# Side-chain chemistry at the interface of a minibinder and a CHY-type domain

A surface that mixes aromatic rings, exposed aliphatic groups and charges of both signs poses a compound problem: a binder must cover the nonpolar patches while offering partners to the polar groups it takes away from water. The site examined here, on a CHY-type domain-containing protein from Lactobacillales, was of this kind.

Target sequence: MQEAREIRGLDLDREGRCRHYHLPVDVLALYCATCQAYYACYQCHAALADHDFTLIQKDQKGALLCGVCRTSFDQETYRALGHCPRCQAAFNPACQRHAGLYFASEKEKNHNGGVRFNER

Starting minibinder, 71 residues: SLELERIVREILRLAERGEEDARRFVRRIAEELEDREIRRVFRMLRRAQRRAGSRRMRRVLEAVMVELPPK

Computed backbone of the complex, before any changes:
Amino acid sequence: MQEAREIRGLDLDREGRCRHYHLPVDVLALYCATCQAYYACYQCHAALADHDFTLIQKDQKGALLCGVCRTSFDQETYRALGHCPRCQAAFNPACQRHAGLYFASEKEKNHNGGVRFNER
Amino acid sequence: SLELERIVREILRLAERGEEDARRFVRRIAEELEDREIRRVFRMLRRAQRRAGSRRMRRVLEAVMVELPPK
């Protein structure tokens, strides 16, 4: 019997909404490879883990989870649809705006790609 | 960086006075930051949150960090 995929977070409901994001569409969770677990949001991960969120790589499979039906899917599917590929649950459009918190970019894989970097 | 440190100091200064002005500032500045800068500001605010001496400040910073991702 396969275990249901769990979501970690603070003050979770049954569909993965958390203390920080409670809209009906806040049902997308994201996988941290270091934890080997899905989190409801970036801040939930920061509260519960002892490391920075491990960015999801372009070719990583199953890094997104629908909180409604617990089906996992890929970054490419998420970007194309904006809703669960199985149960059609809508995801918050703002999650696309959060992409830099969760997904590695080509710039980050190629650190010398011409981006000025003056941080200390 | 010094620029990000100034941004974080301003957020903390505003947060001491109340949640609303700090959230508004963060919403505005998040639109101007790159993804890696957002992650760095988040980490700096999280560190400040862990060190905060009052439960009120910790909750204000939690609310402020909700605004940090670009909208």

All structures and binding changes came from modelling each variant's interface, and none was measured.

The starting binder met the target with its third and fourth helices. On helix 3, D35 and I38 lay against target G100 and L101, respectively, F42 covered target Y42, Q43 and A46, and R46 also reached target A46. Binder R39 and R43 formed salt bridges with target E108 and D52. On helix 4, E62 engaged target R19, H20 and Q43, M65 touched target Q43, V66 met target H20 and Y21, and P69 rested on target L101. Each trial introduced mutations into the best design so far, called the template, and was compared with it.

## Trial 1: E62R/P69F

E62R/P69F was predicted to impair binding. Binder E62 had formed a salt bridge with target R19 and a hydrogen bond with target H20, while binder P69 touched target L101. The variant could not be placed reliably. An arginine facing target R19 plausibly turned attraction into repulsion, although the bulky phenylalanine may also have contributed.

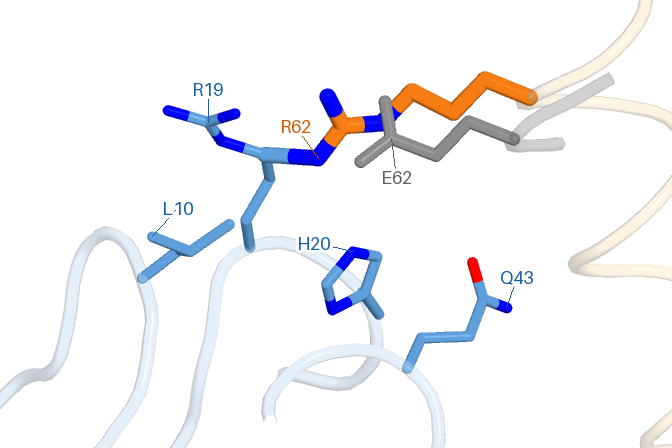
Binder E62R near target R19, H20 and Q43, with the old side chain in gray, the new one in orange and target residues in blue. In every panel, a dashed line is a polar contact in that particular model; the text follows the consensus of the predictions, so the two can differ.

## Trial 2: D35L/K71E

Computed binding went down sharply with D35L/K71E. Binder D35 had rested against target G100, and the terminal K71 had only grazed target R97. No dependable arrangement emerged for the variant, and these modest contacts did not explain so large a loss.

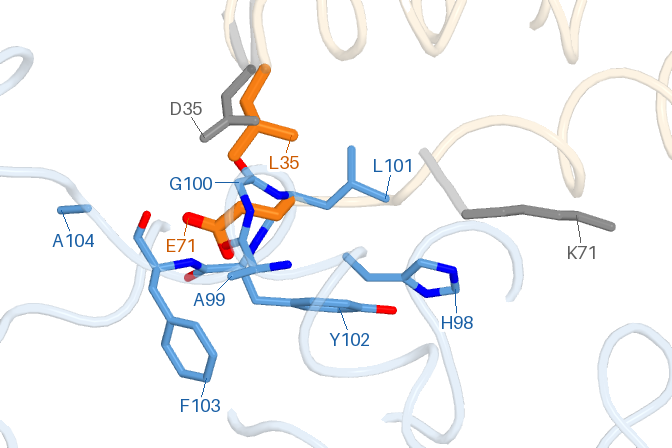
D35L/K71E laid onto the template's pose, near target H98, G100 and L101.

## Trial 3: F42W/V66S

The calculation disfavored F42W/V66S. Binder F42 had covered target Y42, Q43 and A46, and binder V66 had lain against the rings of target H20 and Y21. The new contacts were uncertain. Tryptophan may have been too large for its patch, or serine too polar beside the rings, but the pair did not separate these possibilities.

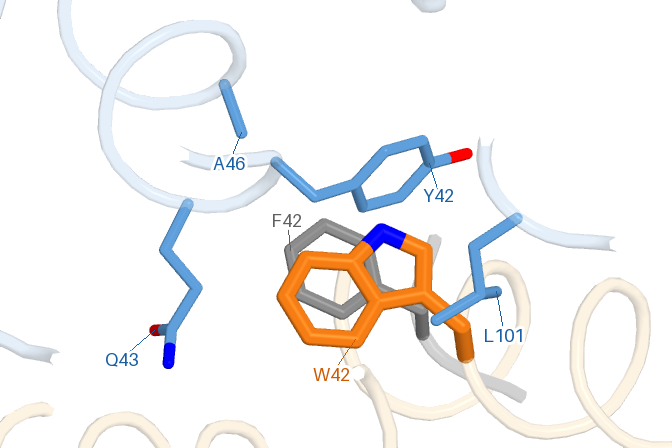
F42W beside target Y42, Q43, A46 and L101.

## Trial 4: M65S

M65S left computed binding about the same and was not retained. Methionine had leaned on target Q43, whereas serine hydrogen-bonded to it through the binder backbone. The binder shifted, gaining backbone hydrogen bonds from L68 and P69 to target Y21 and Y42, respectively, and losing that from E62 to target Q43. The methionine side chain thus appeared dispensable, perhaps because the rearrangement compensated.

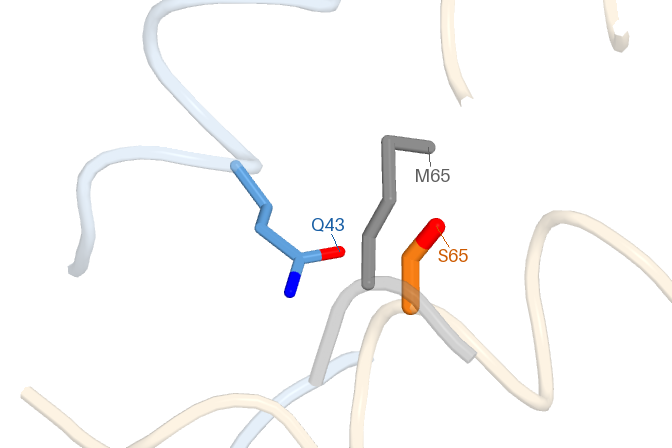
M65S beside target Q43.

## Trial 5: S1E/I38E

S1E/I38E was predicted to destabilize the complex greatly. Binder S1 had no lasting contact with the target, but I38 had formed a hydrophobic contact with target L101. Although the variant's position was unresolved, the cost of placing a carboxylate against leucine seemed the likelier cause.

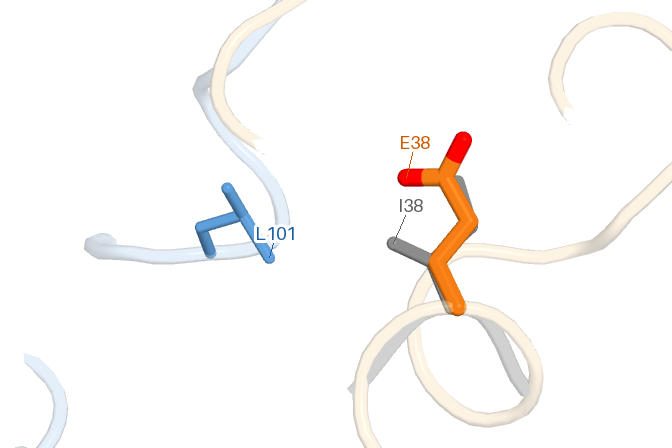
I38E superimposed on the template's pose, beside target L101.

## Trial 6: R50I/E62T

With R50I/E62T, computed binding fell steeply. Binder R50 had only brushed target A46 and A49, whereas E62 had bonded to target R19 and H20. No trustworthy complex was obtained. Threonine is short and uncharged and probably could not replace those bonds, though the effect of R50I was not separated.

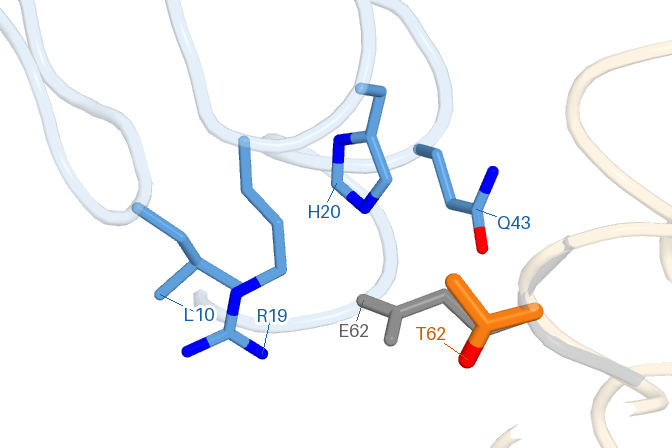
E62T laid onto the template's pose, near target R19, H20 and Q43.

## Trial 7: D35T/K71D

D35T/K71D was strongly disfavored by the calculation. The mutations altered the binder's light contacts with target G100 and R97, and left its placement in doubt. As in trial 2, an acid had replaced the terminal lysine, which suggested that negative charge was unwelcome there. Both trials, however, also changed binder D35.

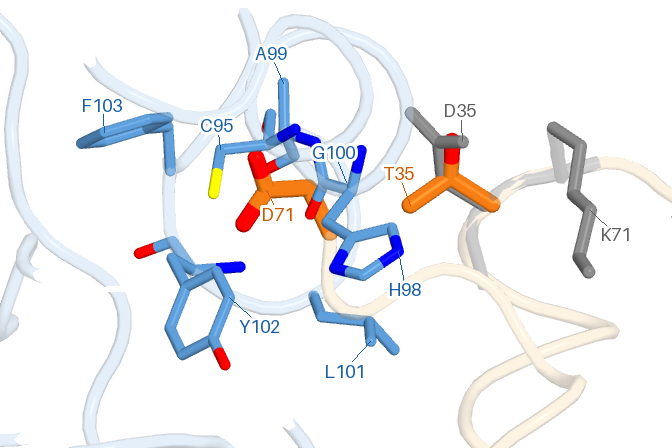
D35T/K71D overlaid on the template's pose, near target C95, H98, G100 and L101.

## Trial 8: R39A/F42K

R39A/F42K was predicted to impair binding severely. Binder R39 had lain along target L55 and L101, hydrogen-bonded to the backbone of target G100 and paired with target E108. Alanine lacks both the reach and the charge for this, while lysine at binder position 42 put a charge in place of an aromatic face. Either could explain why the variant found no well-defined position.

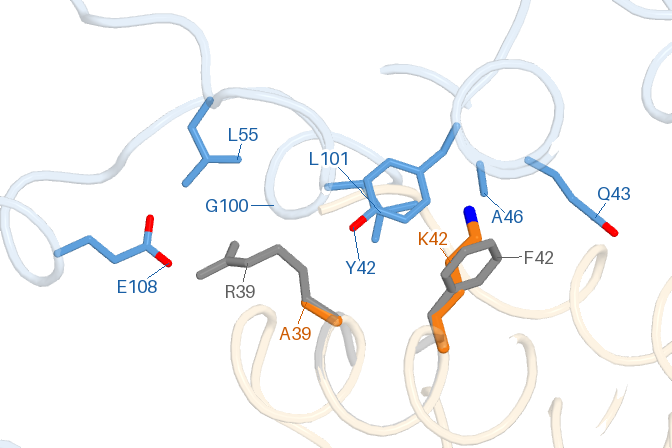
R39A/F42K laid onto the template's pose, among target Y42, Q43, L55, L101 and E108.

## Trial 9: R40K

R40K made no appreciable difference to computed binding, and the template was kept. Binder R40, on helix 3, had no persistent target partner, and lysine only skimmed target N118. The result was consistent with a charge-preserving exchange at the margin of the interface.

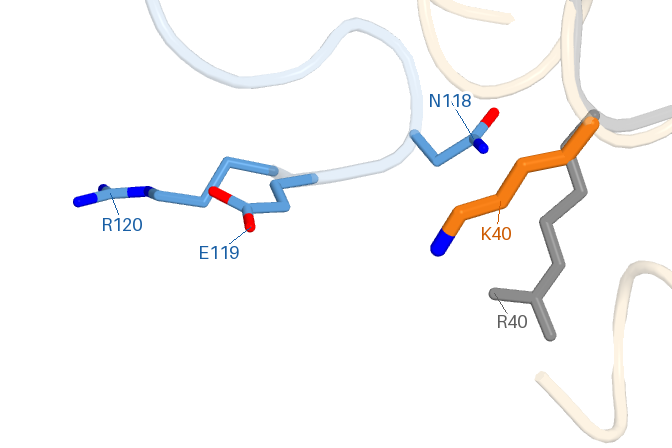
R40K near target N118, E119 and R120.

## Trial 10: S1E/E62L

Computed binding went down with S1E/E62L. Binder S1 had lain outside the interface, while leucine at position 62 could reproduce neither the salt bridge to target R19 nor the hydrogen bond to target H20. The variant's contacts could not be assigned, but another loss on replacing E62 strengthened the inference that its carboxylate mattered.

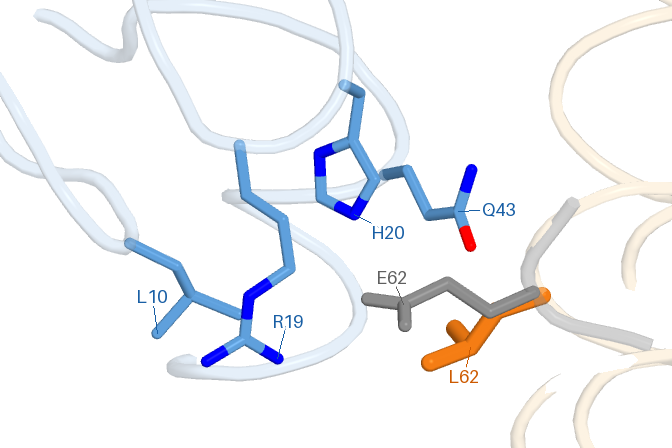
E62L superimposed on the template's pose, near target R19, H20 and Q43.

## Trial 11: D35Q/R39F

The calculation heavily disfavored D35Q/R39F. Phenylalanine might have preserved some of binder R39's nonpolar contact with target L55 and L101, but its ring could not replace the bonds to target E108 and the G100 backbone. The modelled arrangement was unreliable. Together with trial 8, this pointed toward a need for the arginine, although neither trial changed it alone.

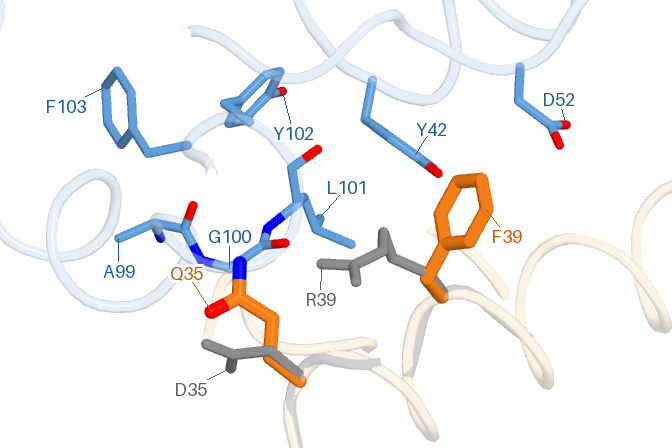
D35Q/R39F overlaid on the template's pose, near target Y42, D52, G100 and L101.

## Trial 12: V66A

V66A was predicted to improve binding greatly, and the variant became the template. Valine had contacted target H20 and Y21, with a backbone hydrogen bond to the latter, whereas alanine touched only H20. Elsewhere, the backbones of binder M65 and L68 gained hydrogen bonds to target Q43 and Y21, respectively, and binder D35 reached target L101. Binder E62 lost its backbone bond to target Q43, and P69 left target L101.

Removing a branched side chain may have let helix 4 settle more comfortably against the rings, and alanine also favors helical structure. Serine, tried in trial 3, is similarly small, but it is polar, suits helices less well and had been accompanied by F42W.

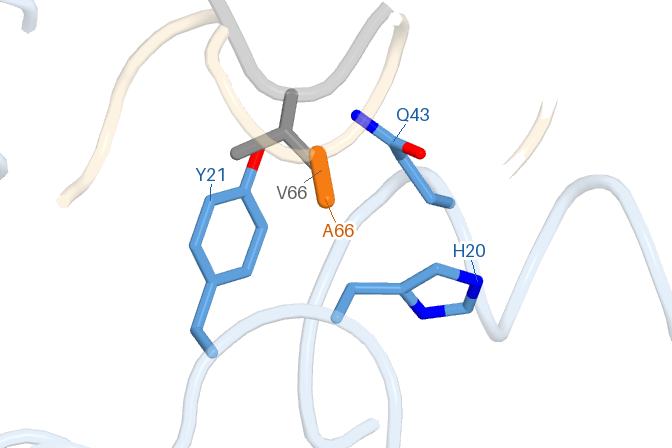
V66A beside target H20, Y21 and Q43.

## Trial 13: D35A/P69M

D35A/P69M was predicted to destabilize the complex. Binder A35 still touched target G100 and L101 but lacked the aspartate's hydrogen bonds to target H98 and the G100 backbone. Binder M69 lay against target Y42 and L101, giving up the proline's contact with target H98 and its backbone bond to Y42. The backbone bonds recently gained by binder M65 and L68 also disappeared. These polar losses may have outweighed the added packing.

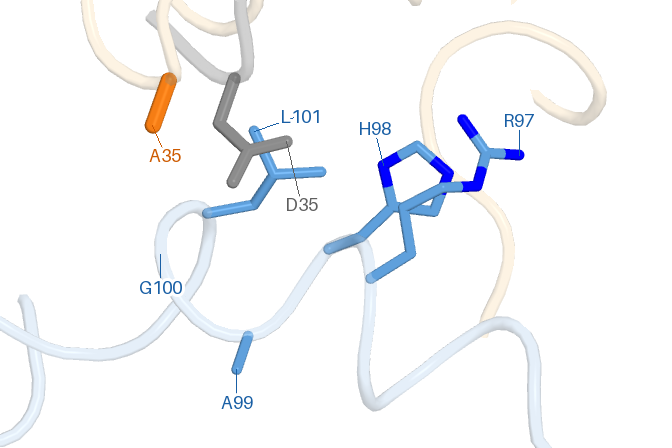
D35A near target H98, G100 and L101.

## Trial 14: P69M/P70G

Computed binding went up with P69M/P70G, and both mutations were carried forward. Binder M69 again reached target Y42 and L101. In the adjoining loop, P70 had rested on target Y21 and A94, whereas G70 made a backbone hydrogen bond to Y21. Binder R39 gained contact with target Y42 and E62 recovered its backbone bond to target Q43, although D35 lost its hydrogen bonds. Since P69M had also appeared in trial 13, its value seemed to depend on context; flexible glycine may have let the methionine settle without disturbing nearby backbone bonds.

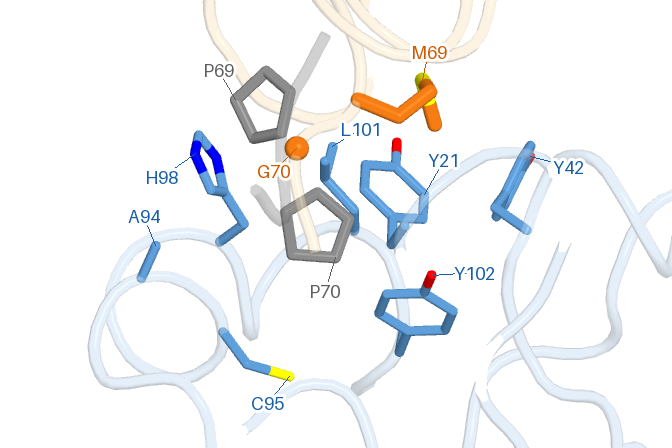
P69M/P70G among target Y21, Y42, A94, H98 and L101.

## Trial 15: D35A/G70Q

D35A/G70Q was essentially neutral in the calculation and was not adopted. Binder A35 touched target G100 and L101 just as aspartate had. Binder Q70 exchanged glycine's backbone hydrogen bond to target Y21 for packing against that residue, and binder A66 gained a backbone bond to target Q43. The gains and losses apparently balanced.

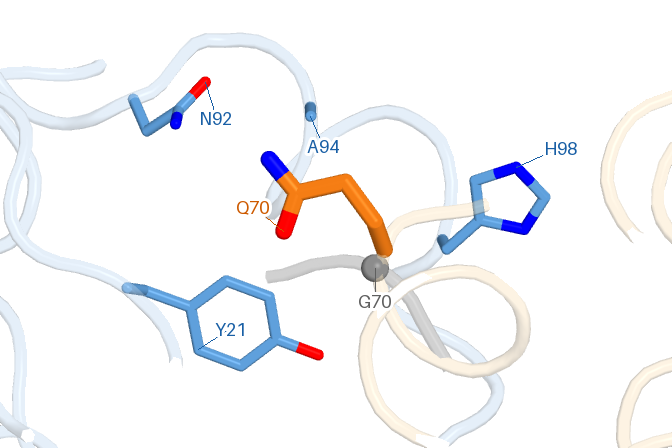
G70Q near target Y21, N92, A94 and H98.

## Trial 16: D35A/R46H

D35A/R46H was predicted to stabilize the complex, and both mutations entered the template. Binder A35 preserved the contacts with target G100 and L101. Binder H46 stayed against target A46 but lost the arginine's hydrogen bond to its backbone. Meanwhile, binder R39 gained a hydrogen bond to the backbone of target L101, and binder R43 lost its salt bridge with target D52.

These exchanges did not clearly explain the gain. Removing charges beside nonpolar target residues may have reduced the cost of shedding water, but neither mutation was tested alone.

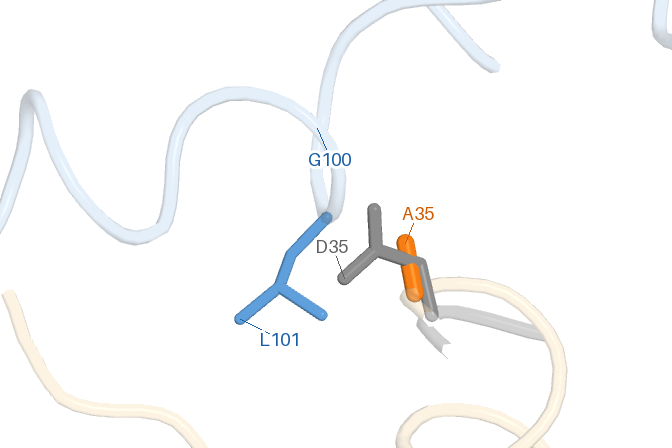
D35A beside target G100 and L101.

## Trial 17: R36H/E62L

R36H/E62L sent computed binding far down. Binder R36 had made only glancing contact with target E108, whereas E62 had still bonded to target R19 and H20. The variant had no clear placement. Loss of the carboxylate was again the likelier cause, as every variant lacking it had been disfavored, whatever the accompanying mutation.

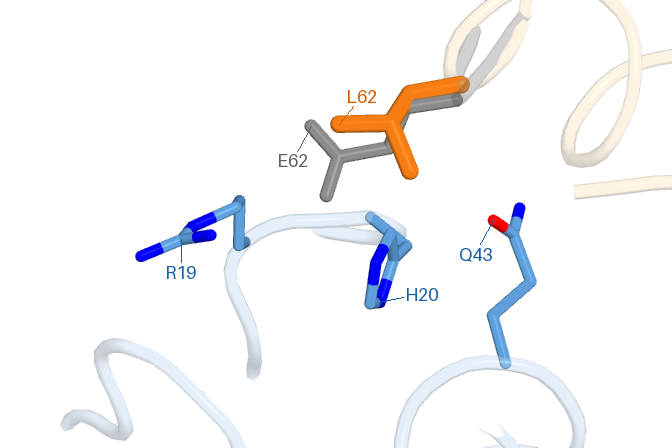
E62L near target R19, H20 and Q43.

## Trial 18: M65F/M69Q

M65F/M69Q was predicted to impair binding substantially. Binder M65 had lain against target Q43, and M69 against target Y42 and L101; the contacts of their replacements could not be established. Position 65 had earlier tolerated serine, but a rigid ring might have crowded it, while glutamine would have brought a polar amide to a largely hydrophobic patch. Either could have caused the large loss.

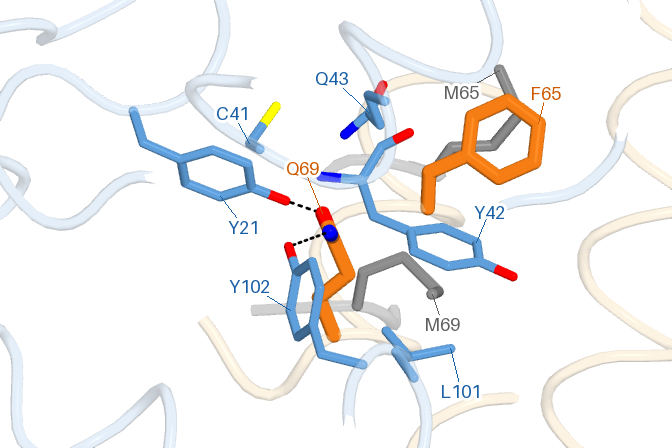
M65F/M69Q among target Y21, Y42, Q43 and L101.

## The combined design: D35A/R46H/V66A/P69M/P70G

The best design was the template produced in trial 16: SLELERIVREILRLAERGEEDARRFVRRIAEELEAREIRRVFRMLHRAQRRAGSRRMRRVLEAVMAELMGK

Its computed binding was far above that of the starting design, and its interface was modelled with confidence. The binder's terminal K71, initially peripheral, now lay against target Y21 and D26, hydrogen-bonded to the backbones of target D26, L28 and A40, and formed a backbone-to-backbone bond with target C95.

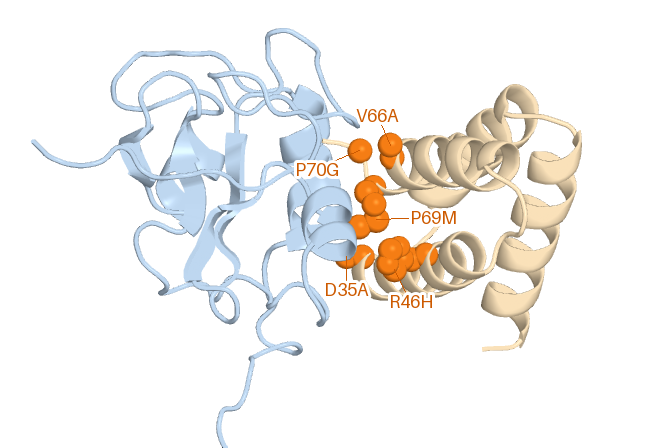
The whole final complex, with the target in pale blue, the binder in pale orange and side chains that differ from the start as orange spheres.

## What the predictions favored at this site

The predictions favored a binder that combined charged anchors with nonpolar cover. The apparent anchors were binder E62, facing target R19 and H20, and binder R39, reaching target E108 and the backbone of G100 and L101. Binder I38 and F42 supplied aliphatic and aromatic cover for target L101 and the patch around target Y42 and A46. These assignments rested on modelled contacts and paired mutations.

The clearest isolated preference was for alanine over valine at binder position 66, beside target H20 and Y21. Methionine at binder position 69 was favored together with glycine at 70, whose backbone bonded to target Y21, and alanine at 35 together with histidine at 46. Binder positions 40 and 65 tolerated lysine and serine, respectively.

The disfavored variants suggested avoiding the removal of either anchor, charges at binder positions 38 and 42, and acids in place of K71. More tentatively, they argued against greater bulk at binder positions 42 and 65 and polar side chains at 66 and 69.